User: Let's start with the surface the binder covers. Which target is it, and what does that face look like?

Advisor: The target is a minor capsid protein from Bacillaceae, possibly one domain of it. The covered face is mostly helical: a nonpolar strip runs through Ile11, Val15, Val19 and Leu26, with Trp104, Ala108 and Leu116 nearby. Beside it lie a strand, Glu61 to Trp64, and an aromatic patch with Tyr73, Tyr74 and Phe93. Charges dot the rim, among them Arg70, Lys97, Asp109 and Lys113. The structures are computed, not measured, and every effect reported here rests on a structure prediction model's interface score. Whether any of these designs really binds is unknown.

User: Here are the two chains, each numbered from its first residue.
Target: MFRVKVDLGDIQGKVSKAVGFGQFALDEQVLKDSNFYIPKNEGTLEESGVIHSQPLRGKGEVVWNTPYARRLYYNPQYDFSKDKNPEARGLWFEHAKSQHLKEWLEVADDATKKGL
Starting binder, our first reference: MSEEVKKIFREANKEFFKKNLGNEEEKKEYKKELKKKKNKGRKSKEGAIKWRWAGSKKKEEYVVKKIKKKLKKLS

A model of the two together, with the target as the first chain:
């Protein structure tokens, strides 16, 4: 009875490693796909996502940090320039999720398998 | 770790991500900001936007719980 628990006693360690790999891959993919739809002139908003989210990679969050990020996000009716990014729009995370959720789950699963 | 355990883990992991990958934390924060703006005007702290899904610790606990429950049925 206790021998079965000992044989599987490192489940926590293996799960932690695999979860970490999956989370790490997921967070990076979410950032990349969200930035595909992000408003872009000089690239400051996109770069803020890279700079502020990379240290958080694997922790289950993504951040864009400029004085105007929130305003641009929640006002999709704005006339966003398409000169640098033909896909530029507000709600860029939610839009990316609507287009890429299946891919995101697969990316996380594939990385989780490598961590096992 | 056996192939059966790996399969259980993968399904639990996918279930957790599907349920928790979203804008719940941001939606709550945004609703609070809208109430504050209606009452007092806009604050300068509204620059950043952030999206969260459950941290890796909660996911580990969920997945481990599912694995243990399934293995208990097999013994």
């Amino acid at each position: 009875m206790f021998r079965v628990k000992v044989d599987l006693g490192d489940i926590q360690g293996k799960v932690s490693k695999a979860v970490g790999f999956g989370q790490f891959a997921l967070d990076e993919q979410v950032l990349k796909d969200s930035n595909f739809y992000i408003p872009k002139n000089e690239g400051t908003l996109e770069e803020s996502g890279v700079i502020h989210s990379q240290p958080l990679r694997g922790k289950g969050e993504v951040v864009w940090n400029t004085p105007y990020a929130r305003r641009l996000y929640y006002n999709p009716q704005y006339d966003f320039s398409k000169d640098k990014n033909p896909e530029a729009r507000g709600l860029w995370f939610e839009h990316a999720k609507s287009q890429h959720l299946k891919e995101w789950l697969e990316v996380a699963d594939d990385a989780t398998k490598k961590g096992l | 770790m056996s192939e059966e355990v790996k399969k259980i883990f993968r399904e639990a992991n996918k279930e957790f991500f599907k349920k928790n990958l979203g804008n719940e934390e941001e939606k709550k924060e945004y609703k609070k900001e809208l109430k504050k703006k209606k009452n007092k005007g806009r604050k300068s702290k509204e620059g950043a936007i952030k999206w969260r899904w459950a941290g890796s610790k909660k996911k580990e606990e969920y997945v481990v719980k599912k694995i243990k429950k399934k293995l208990k049925k097999l013994s």
Round 1 combines p.Leu21Asn, in the loop after helix 1, with p.Gly47Ala, in the loop before the strand. What happens?

Advisor: Together they are predicted to be tolerated, with no real change, so the reference stays. Binder Leu21 packs on target Trp104, and its backbone hydrogen-bonds to Lys97. Asn21 keeps that bond and adds a side-chain one to Lys97, but leaves Trp104. Ala47 loses Gly47's backbone pairing with target Arg70. The new polar contact may offset what is lost.

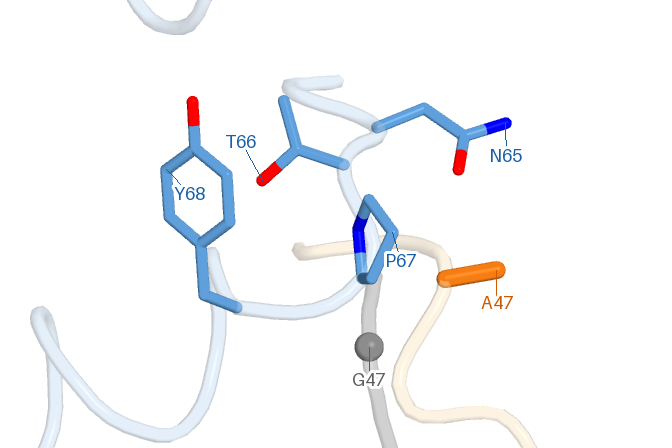
Binder p.Gly47Ala, old side chain gray and new one orange, near the target's Asn65, Thr66, Pro67 and Tyr68 in blue. Only one of the repeated predictions is pictured each time, with dashes for its possible hydrogen bonds; the discussion ignores those that don't recur across predictions.

User: Round 2 is p.Phe17Met, in helix 1.

Advisor: The predicted effect is neutral, and the reference is unchanged. Phe17 packs on the target's Gln23, Leu26 and Ala108; Met17 keeps Ala108 and picks up Leu105. Both side chains are large and nonpolar, which probably explains why the swap costs so little.

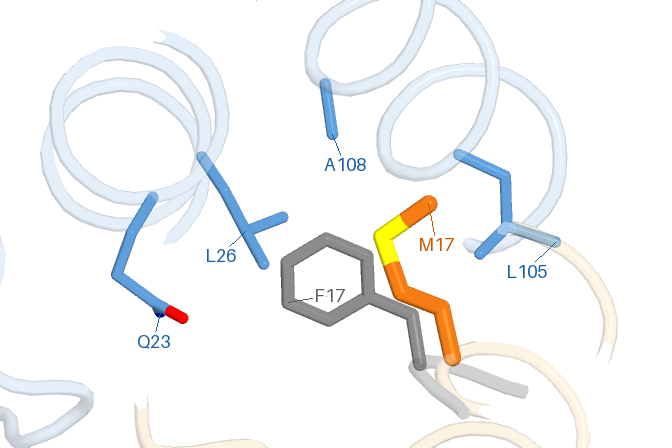
Binder p.Phe17Met beside the target's Gln23, Leu26, Leu105 and Ala108.

User: Round 3 is p.Phe9Lys, also in helix 1.

Advisor: It is predicted to bind more weakly, and the reference holds. Phe9 sits among the target's Val15, Ala18, Val19, Thr112 and Leu116, whereas Lys9 has no reliably predicted position. A charged side chain is likely a poor match for so nonpolar a pocket.

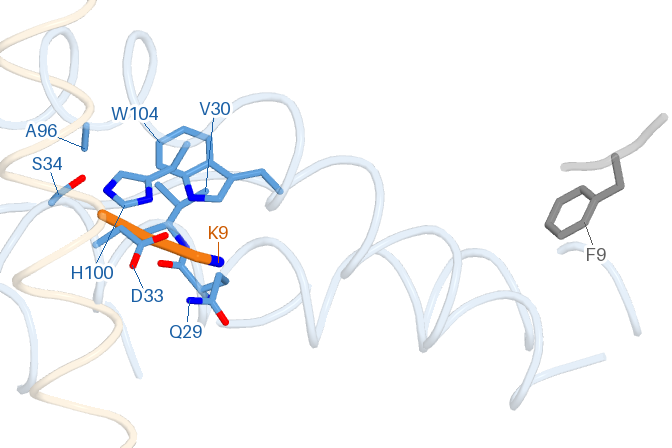
Binder p.Phe9Lys, with the variant laid onto the earlier design's pose and the target's Gln29, Val30, Asp33, Ser34, Ala96, His100 and Trp104 drawn.

User: Round 4 returns to the loop with p.Leu21Trp.

Advisor: This one is predicted to be tolerated, about level with the reference, which stays. Trp21 still packs on target Trp104 and adds Phe93, Lys97 and Leu101, but the backbone bond to Lys97 goes, as does binder Ala48's to Arg70. Wider aromatic contact may be paid for by those lost bonds.

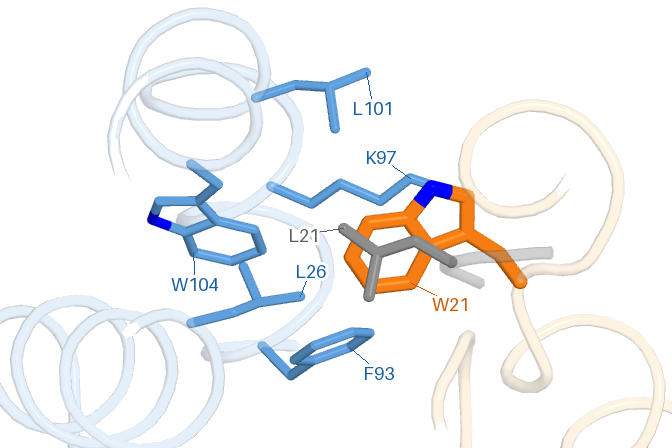
Binder p.Leu21Trp among the target's Leu26, Phe93, Lys97, Leu101 and Trp104.

User: Round 5 pairs p.Glu29Lys, in helix 2, with p.Trp53Leu, just after the strand.

Advisor: The pair makes no clear predicted difference, so the reference remains. Glu29 only grazes target Arg70, and Lys29 has no steady contact. Trp53 packs from Leu26 across to Phe93 and hydrogen-bonds to Asp27. Leu53 gives up that bond and Leu26, yet keeps Asp27, Val30, Gly60, Glu61, Val62 and Phe93. A smaller nonpolar side chain seems enough to hold most of this site.

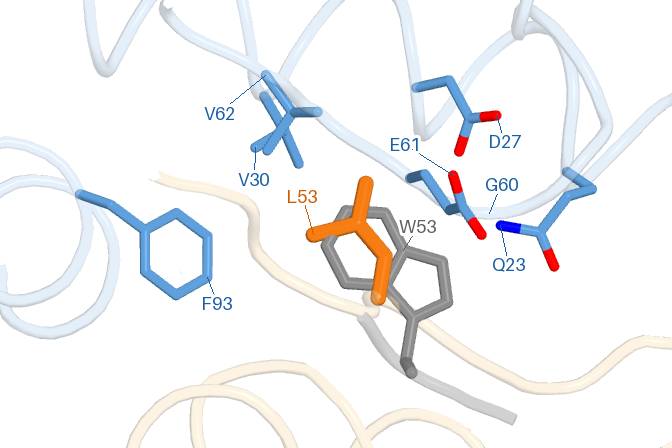
Binder p.Trp53Leu with the target's Gln23, Asp27, Val30, Gly60, Glu61, Val62 and Phe93.

User: Round 6 joins p.Leu21Ile to p.Leu71Ile, near the end of helix 3.

Advisor: They are predicted to be tolerated, and the reference does not move. Neither isoleucine is placed with confidence. Leu21 had contacted target Trp104 and Lys97, while Leu71 merely brushed Leu8. The contacts alone don't explain why so little changes.

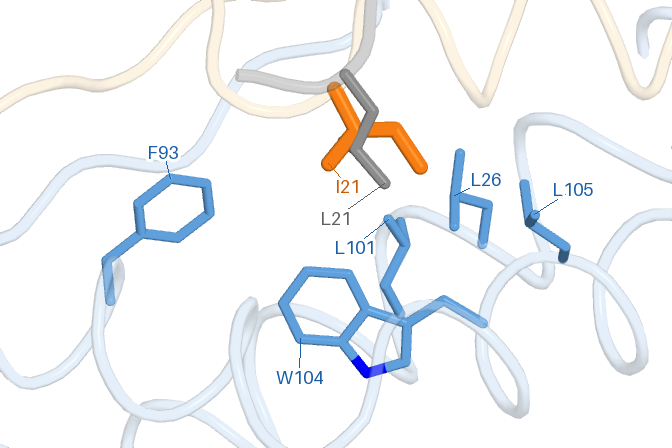
Binder p.Leu21Ile near the target's Leu26, Phe93, Trp104, Leu101 and Leu105.

User: Round 7 is p.Asn13Val, in helix 1.

Advisor: It is predicted to be strongly advantageous, and it becomes the new reference. Asn13 hydrogen-bonds to target Thr112; Val13 gives that up and packs on Val19 and Thr112 instead. Binder Phe9 also shifts towards Ile11 and Lys14. A nonpolar side chain probably suits the ground beside Val19 better than a polar one.

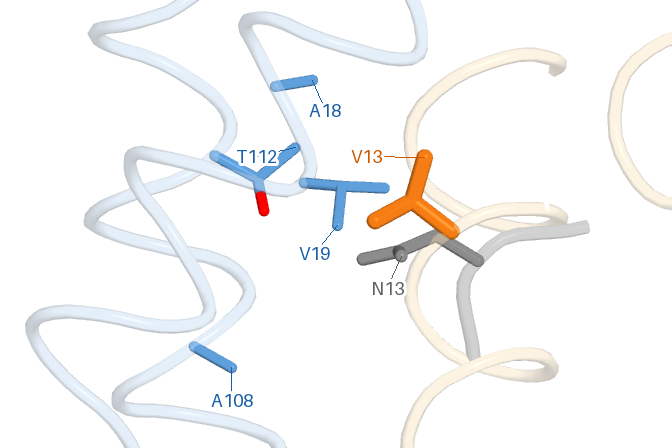
Binder p.Asn13Val facing the target's Ala18, Val19, Ala108 and Thr112.

User: Round 8 changes helix 1 twice, with p.Arg10Lys and p.Phe16Val.

Advisor: The predicted effect is strongly negative, so the Val13 design remains the reference. Arg10 forms a salt bridge with target Asp109; Lys10 packs on Leu116 without it. Phe16 packs on Val19, but Val16 makes no steady contact, and Val13 loses Val19 too. Val16 may simply be too small to reach, though the pair doesn't show which mutation costs more.

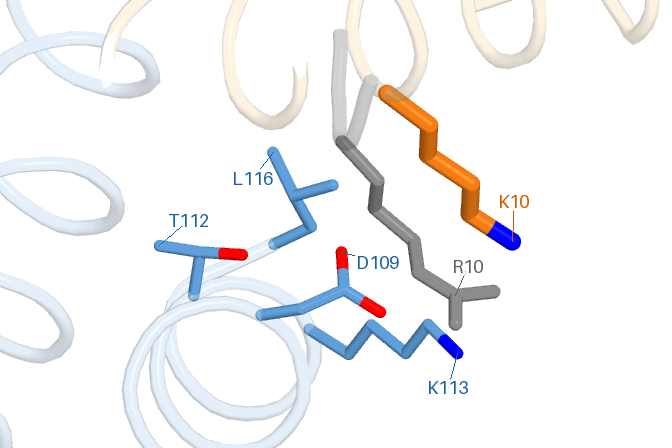
Binder p.Arg10Lys near the target's Asp109, Thr112, Lys113 and Leu116.

User: Round 9 is p.Val13Asn with p.Lys57Val, in helix 3.

Advisor: Predicted binding is far weaker, and the reference is kept. Asn13 regains the hydrogen bond to target Thr112 but loses the packing on Val19 and Thr112. Residue 57 has no steady contact either way. This agrees with round 7: one polar bond probably doesn't make up for nonpolar contact here.

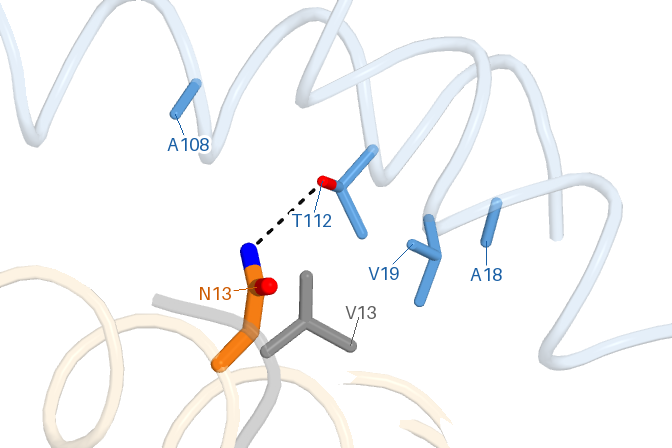
Binder p.Val13Asn with the target's Ala18, Val19, Ala108 and Thr112.

User: Round 10 takes p.Ala54Val, in the loop after the strand, and p.Lys68Pro, in helix 3.

Advisor: The pair is predicted to be damaging, and the reference stands. Ala54 pairs through its backbone with target Gly60, and Lys68 packs on Ile11; both contacts vanish as the whole pose shifts. Proline tends to disrupt helices, which may contribute, but the two effects can't be separated.

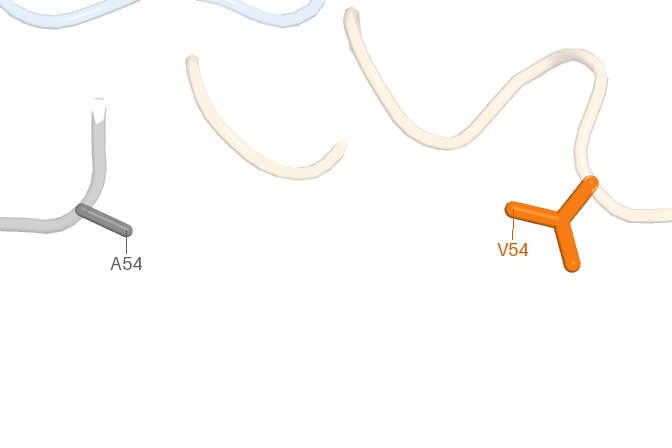
Binder p.Ala54Val, with the old binder laid onto the new pose and no target residue close enough to be drawn.

User: Round 11 brings p.Phe9Asn and p.Lys18Ile, both in helix 1.

Advisor: Together they are predicted to bind much more weakly, leaving the reference in place. Phe9 now packs on the target's Ile11, Lys14, Val15 and Leu116, of which Asn9 keeps only Leu116. Residue 18 touches Leu105 before and after. A small polar side chain likely fills this nonpolar site badly, in line with Lys9 in round 3.

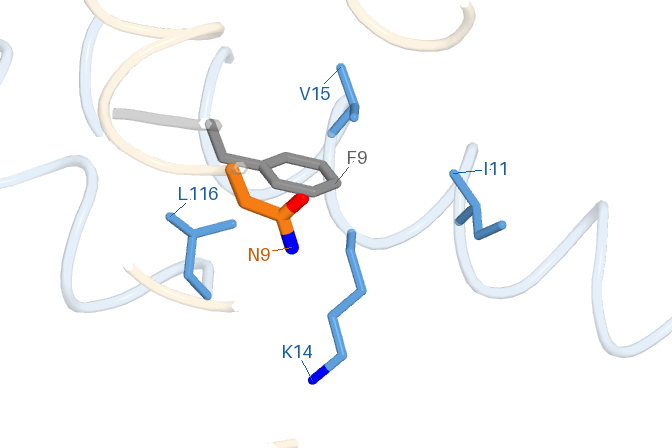
Binder p.Phe9Asn beside the target's Ile11, Lys14, Val15 and Leu116.

User: Round 12 is p.Lys18Arg together with p.Ile67Met, in helix 3.

Advisor: The predicted effect is negative, and the reference carries on. Arg18 packs on target Leu105 just as Lys18 does. Met67 gains firmer contact with Val15, but elsewhere binder Met1, Val63 and Val64 lose contacts with Leu116, Val15 and Ile11. Those nonpolar losses may outweigh the gain.

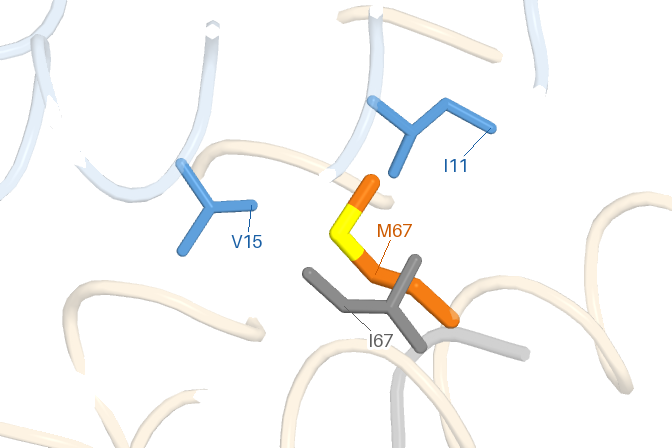
Binder p.Ile67Met near the target's Ile11 and Val15.

User: Round 13 puts p.Lys50Tyr, in the strand, with p.Trp53Leu, seen earlier in round 5.

Advisor: The pair is predicted to be advantageous and becomes the new reference. Lys50 has a salt bridge with target Glu61 and packs on Val63; Tyr50 keeps only Val63. Leu53 drops Leu26 but touches Glu61 and Phe93. Tyrosine's aromatic ring may suit Val63 better than a charged chain, though the gain belongs to the pair.

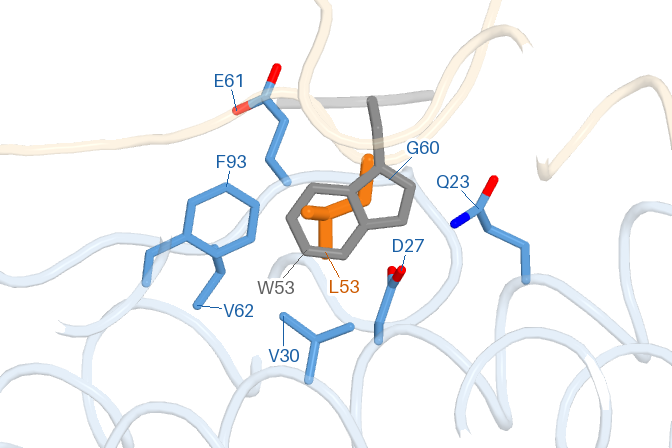
Binder p.Trp53Leu with the target's Gln23, Asp27, Val30, Gly60, Glu61, Val62 and Phe93.

User: Round 14 has p.Leu34Tyr, in helix 2, and p.Val64Ser, in helix 3.

Advisor: These two are predicted to bind more tightly, and they move into the reference. Residue 34 has no steady target contact before or after. Val64 packs on the target's Ile11, Gln12 and Val15, while Ser64 keeps only Gln12. Contacts are lost overall, so they don't explain the gain.

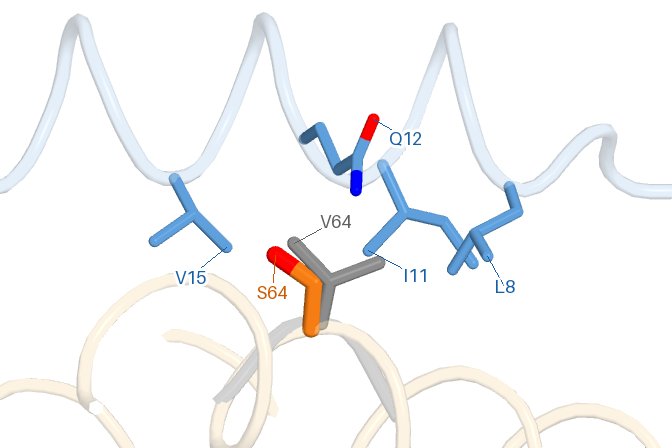
Binder p.Val64Ser near the target's Leu8, Ile11, Gln12 and Val15.

User: Round 15 is p.Ile49Val with p.Tyr50Pro, neighbours in the strand.

Advisor: The predicted effect is strongly negative, and the reference is retained. Ile49 pairs through its backbone with target Trp64 and packs on Ala69, Arg70, Tyr73 and Tyr74 as well; Val49 keeps only packing on Trp64. Pro50 loses Val63. Proline fits poorly into strand pairing, a likely reason for the loss.

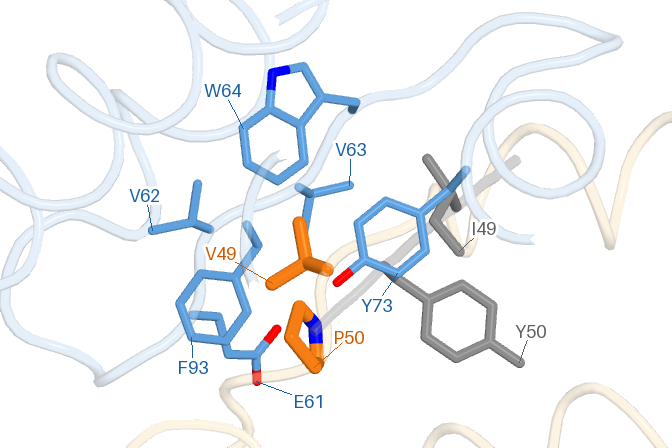
Binder p.Ile49Val and p.Tyr50Pro, with the old binder laid onto the new pose and the target's Glu61, Val62, Val63, Trp64, Tyr73 and Phe93 drawn.

User: Round 16 tests p.Ile49Val alone.

Advisor: Alone, it is predicted to be tolerated, and the reference stays as it is. Val49 keeps the backbone pairing with target Trp64 and the packing on Trp64, Ala69, Arg70 and Tyr73, losing only Tyr74. The two side chains are similar in shape and polarity, so the heavy loss in round 15 probably depends on Pro50.

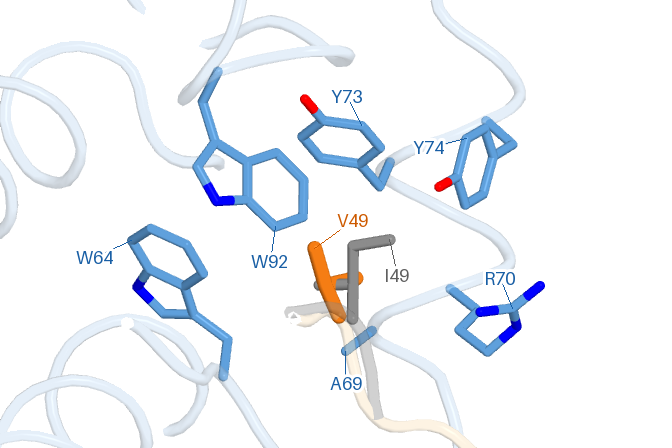
Binder p.Ile49Val with the target's Trp64, Ala69, Arg70, Tyr73, Tyr74 and Trp92.

User: So which design comes out best, and what does this target want from a binder?

Advisor: The best is the reference after round 14, carrying p.Asn13Val, p.Lys50Tyr, p.Trp53Leu, p.Leu34Tyr and p.Val64Ser. It is predicted to bind far more tightly than the starting design.
Final binder: MSEEVKKIFREAVKEFFKKNLGNEEEKKEYKKEYKKKKNKGRKSKEGAIYWRLAGSKKKEEYVSKKIKKKLKKLS

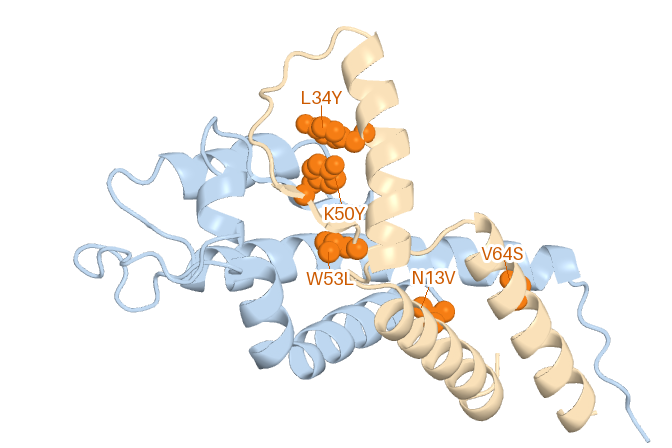
The whole final complex, target pale blue and binder pale orange, with the side chains that differ from the start as orange spheres.

User: And the lessons?

Advisor: The predictions favor a nonpolar face on helix 1. Position 9 wants a large aromatic such as Phe against Ile11, Val15 and Leu116 of the target; Lys does worse, and so does Asn in company. Position 13 wants Val rather than Asn. Position 17 accepts Phe or Met. Keeping Arg10 near Asp109 and Phe16 on Val19 looks prudent, though those two were changed only together.

In the strand, position 49 takes Ile or Val, with its backbone paired to target Trp64. Tyr50 with Leu53 is favored as a pair, and proline at 50 is best avoided. Position 21 is forgiving: Asn, Trp and Ile all score about level with Leu, two of them alongside another mutation. In helix 3, Ser64 is favored only together with Tyr34, for reasons the contacts don't show. Changing Ala54 and Lys68 together, or Lys18 and Ile67 together, is predicted to hurt, so those positions are safer left alone.